Student: The target is an HMA domain-containing protein from Xanthomonadales, with the sequence MEFRISYSGASPDLAAIESALCSVDPAANVDLHAVSSTLRVAGAFSAAELPALLNQAGLAVDSQNVKQLPSVCCGGCGG

The starting antibody Fv, numbered sequentially along each chain, is VH: EVQLVQSGAEVKKPGASVKVSCKASGYISTDSSAHWVRQAPGQGLEWMGRILRNERNKNYAQKFQGRVTMTRDTSISTAYMELSRLRSDDTAVYYCARLDLAYWGQGTLVTVSS VL: QSVLTQPPSVSEAPRQRVTISCSGSSSIIAANDVHWYQQLPGKAPKLLIYYDDERPAGVSDRFSGSKSGTSASLAISGLQSEDEADYYCAADMFGLGSAVFGGGTKLTVL

In silico complex, binder last:
Amino acid sequence: MEFRISYSGASPDLAAIESALCSVDPAANVDLHAVSSTLRVAGAFSAAELPALLNQAGLAVDSQNVKQLPSVCCGGCGG
Amino acid sequence: EVQLVQSGAEVKKPGASVKVSCKASGYISTDSSAHWVRQAPGQGLEWMGRILRNERNKNYAQKFQGRVTMTRDTSISTAYMELSRLRSDDTAVYYCARLDLAYWGQGTLVTVSS
Amino acid sequence: QSVLTQPPSVSEAPRQRVTISCSGSSSIIAANDVHWYQQLPGKAPKLLIYYDDERPAGVSDRFSGSKSGTSASLAISGLQSEDEADYYCAADMFGLGSAVFGGGTKLTVL
């Protein structure tokens, strides 16, 4: 699953975010796309659990900030 | 403003190695990804690989697997790409691109000649 | 051969509109973000369009991006001589830890 998370304000703390996400999925990919003020996340997450994990890492976001990107194979919903 | 400064041009002989650096400065987090892309004279852009903040999370294009090593030092906001066993067709400008391919360094010319 | 196919060159008269195509498979184009880069002669690539159709601050609204199925397109309206450059599409396969560039398109303004 792949996600974009919109943030506002100062640059996110990638170290804290990576630590929180990797505690759930050790293979999680996290990066910052500052041009668009988005955090990019790939891993074994649901869209619903990401706000809590990111808030735990100090990034104030809610479900409206999370966009799940489409999957090409299978055409499955949610993921 | 994000600024990426790469190390200077290099001239190498076949069989040698080269290590190019890319230092980020400015407001943006120095923890972001680094991609490496090269361009041979008169040719297009060729993606070589990337390294994320977690330096264990790196991927190389198959063409370069076994010859390229990407590392980073977050304490000085610097990413590195090392290419070994150089040959003449490795002559190219090597670019770093940070923040998920958004910002690009000035490029580093590596010339491989005997 | 490139995974993403672009025409090697396009040309059009000043003040006209040109479209540059970028073709690939649905697993590359449809499933991933497509970015466009402008490379002026002797310069580093510069991000022109990200996330298929978004413009960074400072990029003219004469540039627009679109994507449909297995194809992405860059459109440039109101062509000017300073638009002469090489243009590259890229598929940003973030979930796979990879990226790929098209072969590039040289734009000439006649």
């Amino acid at each position: 699953m792949e996600f974009r998370i919109s943030y506002s304000g100062a640059s996110p703390d990638l170290a804290a975010i990576e630590s929180a996400l990797c505690s759930v999925d050790p293979a999680a990919n996290v990066d910052l796309h500052a041009v668009s003020s988005t955090l990019r996340v790939a891993g074994a997450f649901s869209a619903a659990e990401l706000p809590a994990l990111l808030n735990q890492a100090g990034l104030a976001v809610d479900s409206q900030n999370v966009k799940q990107l489409p999957s090409v194979c299978c055409g499955g919903c949610g993921g | 403003e994000v600024q990426l400064v790469q190390s200077g041009a290099e001239v190498k002989k076949p069989g040698a190695s080269v290590k190019v650096s890319c230092k980020a400065s400015g407001y943006i987090s120095t923890d972001s990804s680094a991609h490496w892309v090269r361009q041979a004279p008169g040719q297009g852009l060729e993606w070589m690989g990337r390294i994320l903040r977690n330096e264990r999370n790196k991927n190389y294009a198959q063409k370069f697997q076994g010859r390229v090593t990407m590392t980073r030092d977050t304490s000085i906001s610097t990413a590195y790409m090392e290419l070994s066993r150089l040959r003449s067709d490795d002559t190219a400008v090597y670019y770093c691109a940070r923040l998920d391919l958004a910002y690009w360094g000035q490029g580093t010319l590596v010339t491989v000649s005997s | 051969q490139s995974v993403l196919t672009q025409p090697p060159s396009v040309s059009e008269a000043p003040r006209q509109r040109v479209t540059i195509s970028c073709s690939g498979s649905s697993s590359i184009i449809a499933a991933n973000d497509v970015h466009w880069y402008q490379q002026l002669p002797g310069k580093a690539p510069k991000l022109l369009i990200y996330y298929d159709d978004e413009r960074p601050a400072g990029v003219s609204d004469r540039f627009s991006g679109s994507k449909s199925g297995t194809s992405a397109s860059l459109a440039i309206s109101g062509l000017q001589s300073e638009d002469e450059a090489d243009y590259y599409c890229a598929a940003d396969m973030f979930g796979l830890g990879s990226a790929v560039f098209g072969g590039g398109t040289k734009l000439t303004v006649l």

Tutor: All the structures and binding effects here are computed predictions, not measurements.

Student: What does H:R50Q/H:L52Y do to the starting design, our first reference?

Tutor: In CDR-H2, H:R50 grazes N29 and H:L52 rests against N29 and D31 (unprefixed residues are the target's). The mutant is predicted to be deleterious. H:Q50 has no lasting contact, H:Y52 keeps only N29, and L:Y51 loses its hydrogen bond to T38. The ring may fit poorly, but either mutation could be responsible.

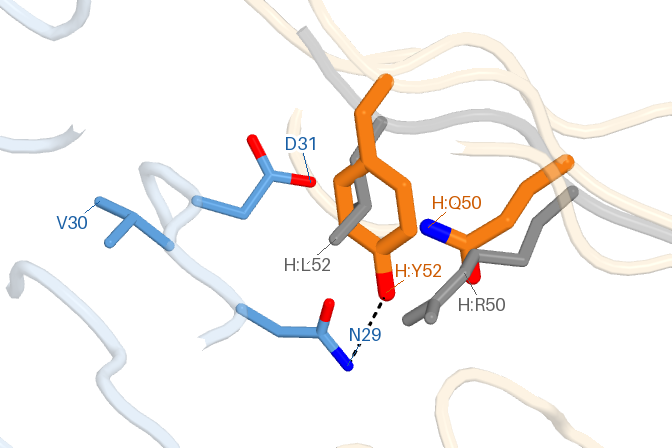
H:R50Q/H:L52Y near N29, V30 and D31, with old side chains gray, new ones orange and target residues blue. Dashes in these pictures mark polar contacts in a single prediction; the text follows the consensus of the predictions, so the two can differ.

Student: And H:S33Y/L:A31L?

Tutor: H:S33 in CDR-H1 hydrogen-bonds to D31, including through backbone, while L:A31 in CDR-L1 touches V72. This pair is predicted to be deleterious. L:L31 still meets V72, and H:Y33 keeps the backbone bond but trades the other for one to N29. H:L52 loses N29 and D31, and H:R53 loses L14, so the tyrosine may crowd its neighbors.

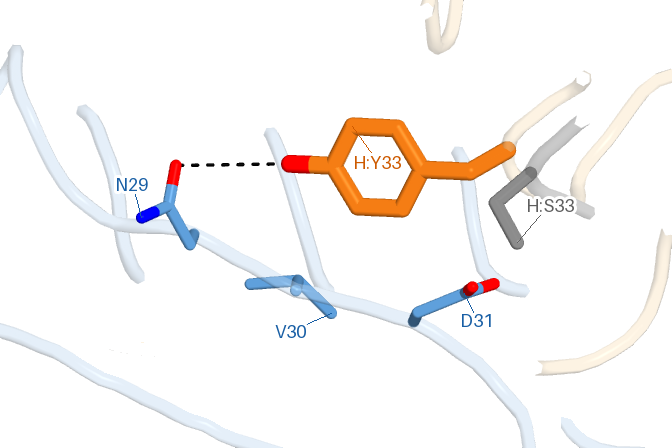
H:S33Y beside N29, V30 and D31.

Student: What about L:S26D/L:Y51D?

Tutor: L:S26 has no stable target contact. L:Y51 in CDR-L2 lies against R4, H33 and S36 and hydrogen-bonds to T38. The predicted effect is neutral. L:D26 stays clear, and L:D51 only skims the ring's former partners and loses T38. A negative charge near R4 might compensate.

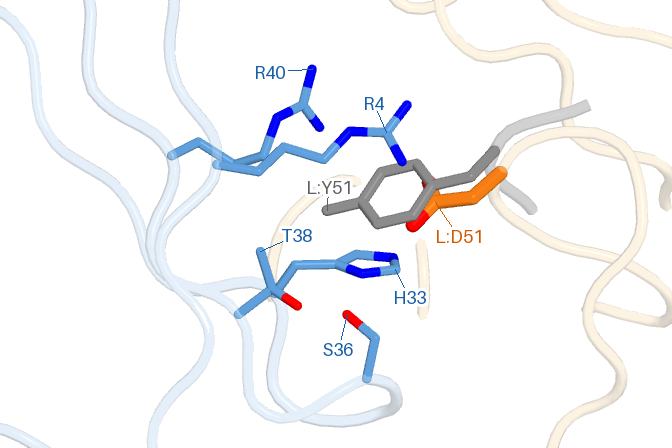
L:Y51D with R4, H33, S36, T38 and R40.

Student: How does L:Y50F/L:F94E fare?

Tutor: Framework residue L:Y50 touches H33, V35 and S36. L:F94 in CDR-L3 nestles among E2, N29, V30, D31, R40, V41 and A42. The change is predicted to be deleterious. L:F50 keeps its partners, but the pose shifts, L:E94 meets only V72, and L:D33 loses its salt bridge to R40. Glutamate probably suits a site flanked by E2 and D31 poorly, though it is not tested alone.

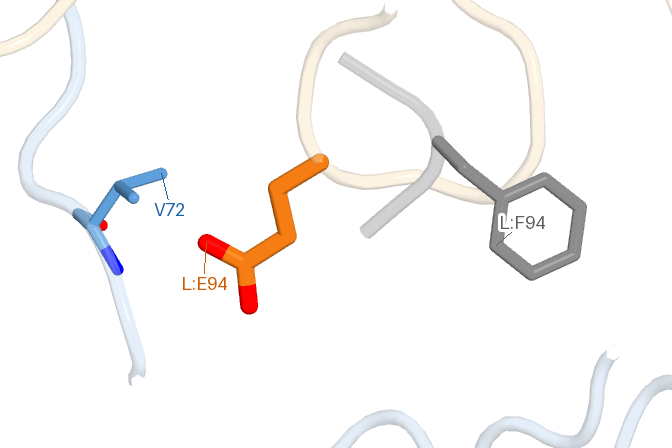
L:F94E near V72, with the old binder laid onto the new pose.

Student: What happens with L:D33E?

Tutor: L:D33 in CDR-L1 forms salt bridges with R4 and R40, close to the like-charged E2. Lengthening it is predicted to be neutral. Glutamate keeps the bridges, avoids E2 and touches L69, while H:L52 loses D31. Either acid seems to satisfy the arginines.

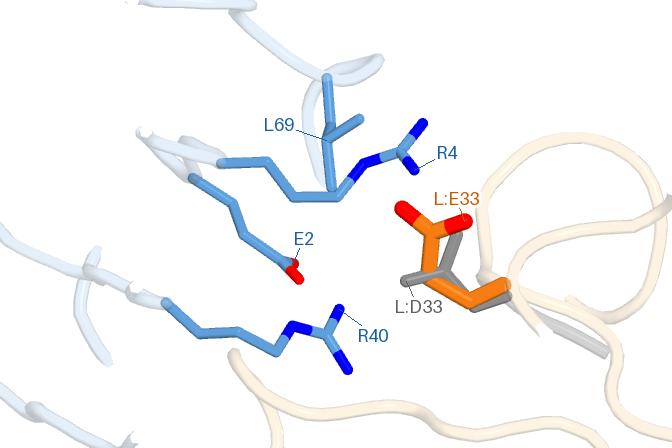
L:D33E among E2, R4, R40 and L69.

Student: And H:N54S/L:G95S?

Tutor: H:N54 in CDR-H2 contacts E18 and makes a backbone hydrogen bond with it. L:G95 in CDR-L3 brushes E2, N29 and A42. Together the mutations are predicted to be neutral. H:S54 hardly reaches E18, while L:S95 gains a backbone hydrogen bond with E2, so loss and gain may cancel.

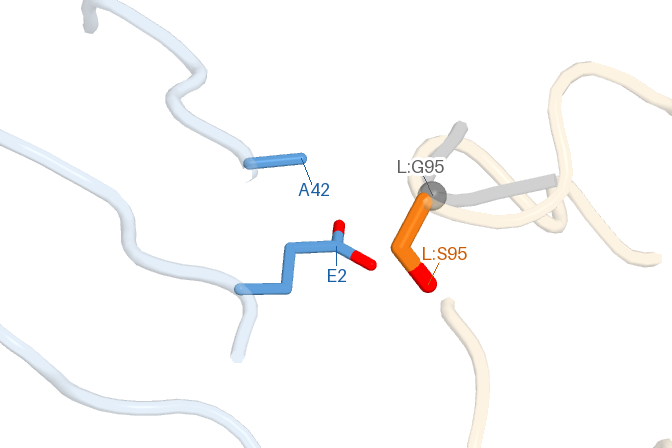
L:G95S next to E2 and A42.

Student: What does H:A34T do?

Tutor: H:A34 in CDR-H1 makes no lasting contact with the target. The prediction is neutral. Threonine makes none either, which probably explains the indifference.

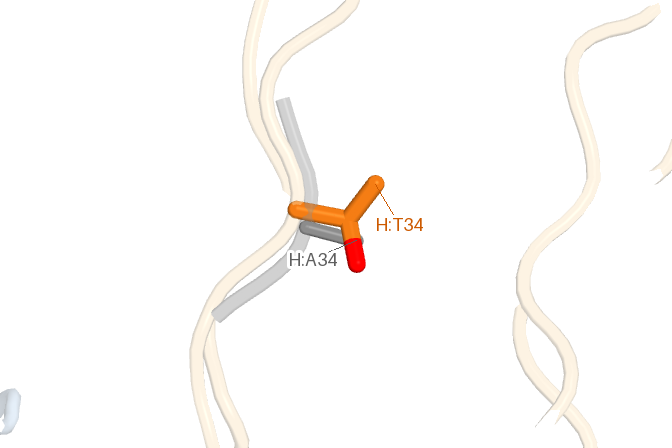
H:A34T, with no target residue close enough to draw.

Student: What about H:N54R/H:D100N?

Tutor: H:N54 sits against E18. H:D100 in CDR-H3 touches H33 and forms a salt bridge with R40, but lies near the negative D31. This mutant is predicted to be beneficial and becomes the reference. H:R54 forms a salt bridge with E18, and H:N100 keeps H33 and hydrogen-bonds to R40 without repelling D31. Both plausibly improve the charge match, and neither can take sole credit.

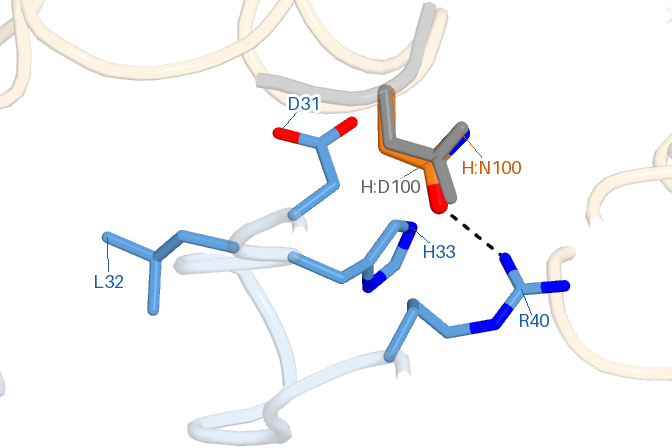
H:D100N with D31, L32, H33 and R40.

Student: How about H:S33K/L:F94I?

Tutor: H:S33 supplies hydrogen bonds to D31, and L:F94 covers the patch around N29, R40 and A42. The pair is predicted to be strongly deleterious. No reliable binding pose emerges, so there are no new contacts to read. Lysine may be too long, or isoleucine a poor substitute for the flat ring, or both.

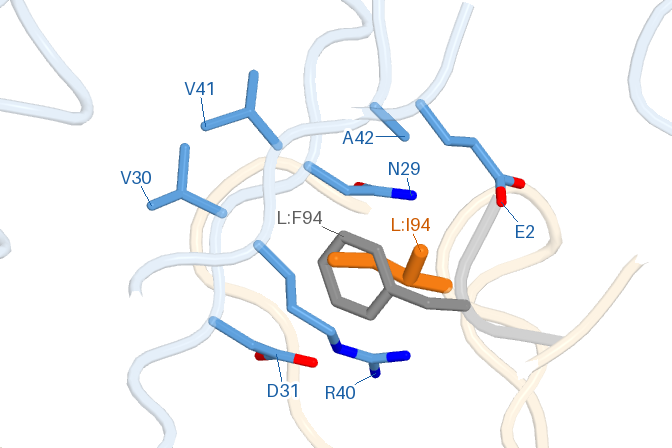
L:F94I with E2, N29, V30, D31, R40, V41 and A42.

Student: And H:L99D?

Tutor: H:L99 in CDR-H3 leans on L32 and A34. Aspartate here is predicted to be beneficial, and it joins H:N54R/H:D100N in the reference. It touches H33 and A34 and hydrogen-bonds to the backbone of A34 and V35. Meanwhile V35 gains H:A102 and loses L:Y50. The carboxylate likely accepts bonds from exposed amides at the start of a short helix, which leucine cannot do.

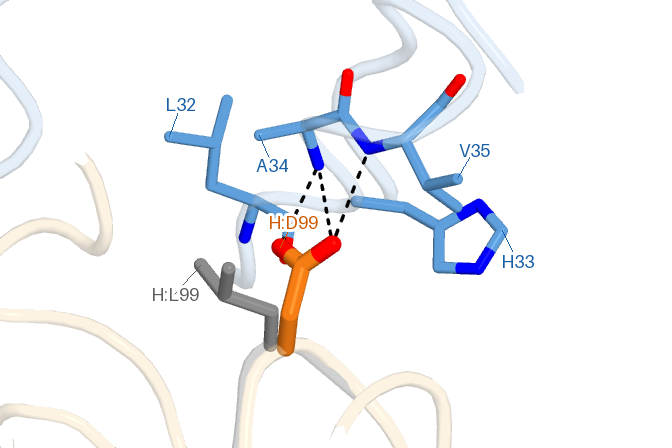
H:L99D beside L32, H33, A34 and V35.

Student: What does L:A31N/L:D33E do?

Tutor: L:A31 now only grazes P70 and V72, and L:D33 pairs with R4 and R40. The combination is predicted to be neutral. L:N31 settles against P70, while L:E33 keeps R4, adds L69 and escapes E2 but loses R40. These exchanges may balance.

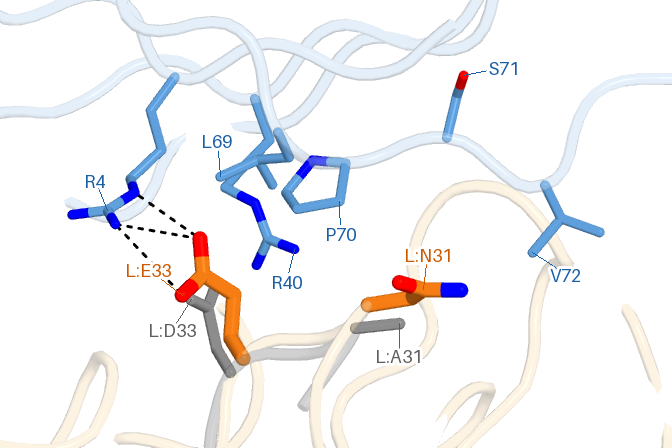
L:A31N/L:D33E with R4, R40, L69, P70 and V72.

Student: What about H:L52R?

Tutor: H:L52 lies against N29 and D31. Replacing it is predicted to be deleterious. Arginine hydrogen-bonds to N29, as does H:N57, but loses D31 rather than forming a salt bridge. With tyrosine also losing D31, a compact hydrophobic residue may fit best. That lost contact is an incomplete explanation, since the neutral L:D33E mutant loses it too.

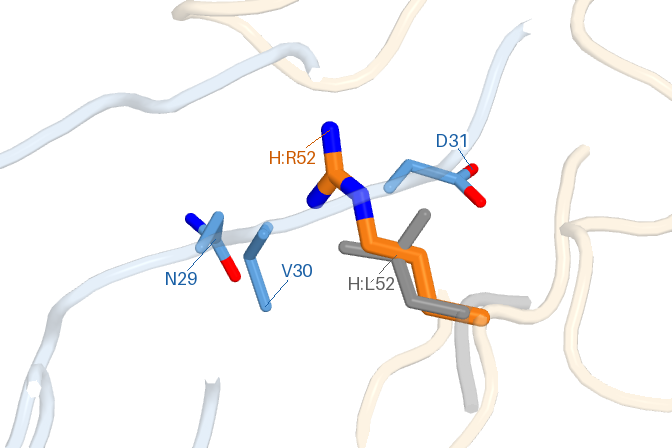
H:L52R near N29, V30 and D31.

Student: And L:D33E alone on this reference?

Tutor: The aspartate bridges R4 and R40, with E2 nearby. The mutation is again predicted to be neutral. Glutamate holds both arginines and reaches L69, though it stays close to E2. Charge appears to matter more than length.

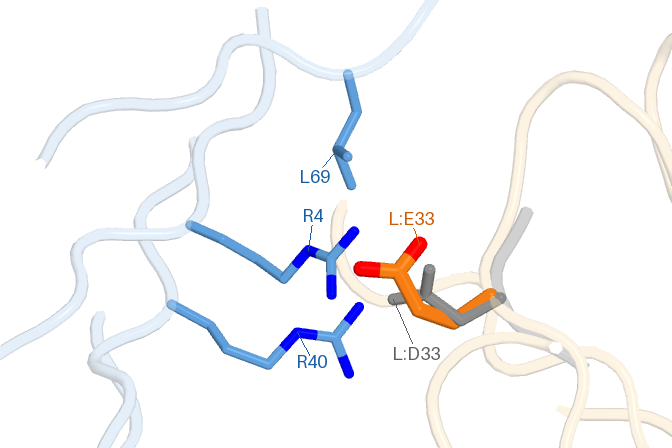
L:D33E with R4, R40 and L69.

Student: How does H:D31E/L:A31N fare?

Tutor: H:D31 in CDR-H1 touches L14, and L:A31 skims P70 and V72. The predicted outcome is neutral. H:E31 only brushes L14 and A15, while L:N31 meets P70. These contacts are probably too peripheral to matter much.

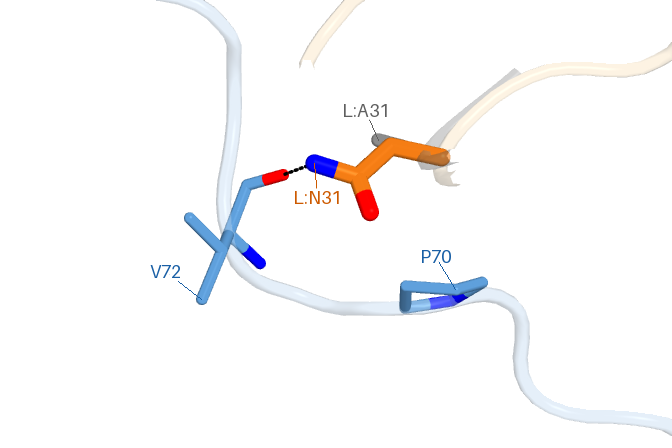
L:A31N beside P70 and V72.

Student: And L:A31N by itself?

Tutor: The alanine makes only glancing contact with P70 and V72. This too is predicted to be neutral. Asparagine again rests on P70, suggesting that closer contact with this loop adds little.

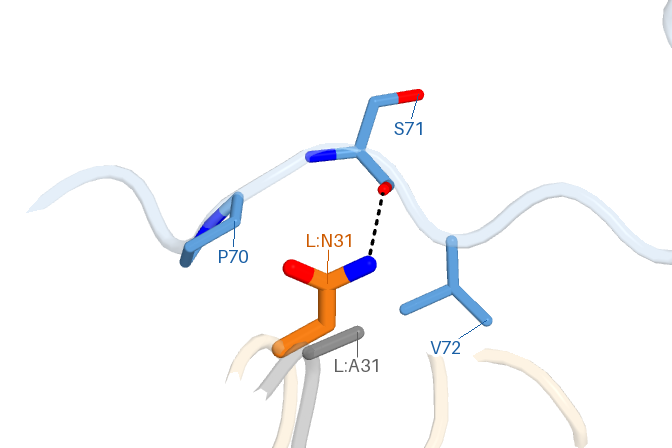
L:A31N with P70, S71 and V72.

Student: Which design is best overall?

Tutor: The reference carrying H:N54R/H:L99D/H:D100N. Together these are predicted to be strongly beneficial relative to the start, although confidence in the modelled interface is only moderate. Its sequence is VH: EVQLVQSGAEVKKPGASVKVSCKASGYISTDSSAHWVRQAPGQGLEWMGRILRRERNKNYAQKFQGRVTMTRDTSISTAYMELSRLRSDDTAVYYCARDNLAYWGQGTLVTVSS VL: QSVLTQPPSVSEAPRQRVTISCSGSSSIIAANDVHWYQQLPGKAPKLLIYYDDERPAGVSDRFSGSKSGTSASLAISGLQSEDEADYYCAADMFGLGSAVFGGGTKLTVL

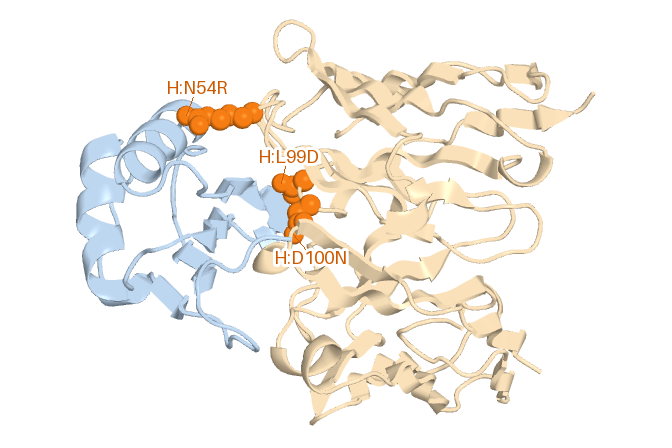
The final complex, with the target pale blue, the binder pale orange and side chains that differ from the start as orange spheres.

Student: So what does this target want from a binder?

Tutor: The predictions favor a short acid at H:99 to bond with the backbone of A34 and V35, the one gain traced to a single mutation. They also favor arginine at H:54, joining H:R53 against E18, paired with an uncharged polar residue at H:100 near D31. H:N100 retains H33 in the final model, though not its bond to R40.

Around the target's strands, they favor keeping a small hydrogen-bonding serine at H:33, leucine at H:52 and the aromatic L:F94, although H:33 and L:94 change only in double mutants. R4 and R40 are met by acids, either aspartate or glutamate at L:33, plus the untested L:D92. L:Y51 and L:A31 appear more forgiving.

The changes to avoid are larger residues at H:33 or H:52, loss of the ring at L:94, and probably negative charge beside D31. An added contact is no guarantee of better predicted binding, as those with L69 and P70 show.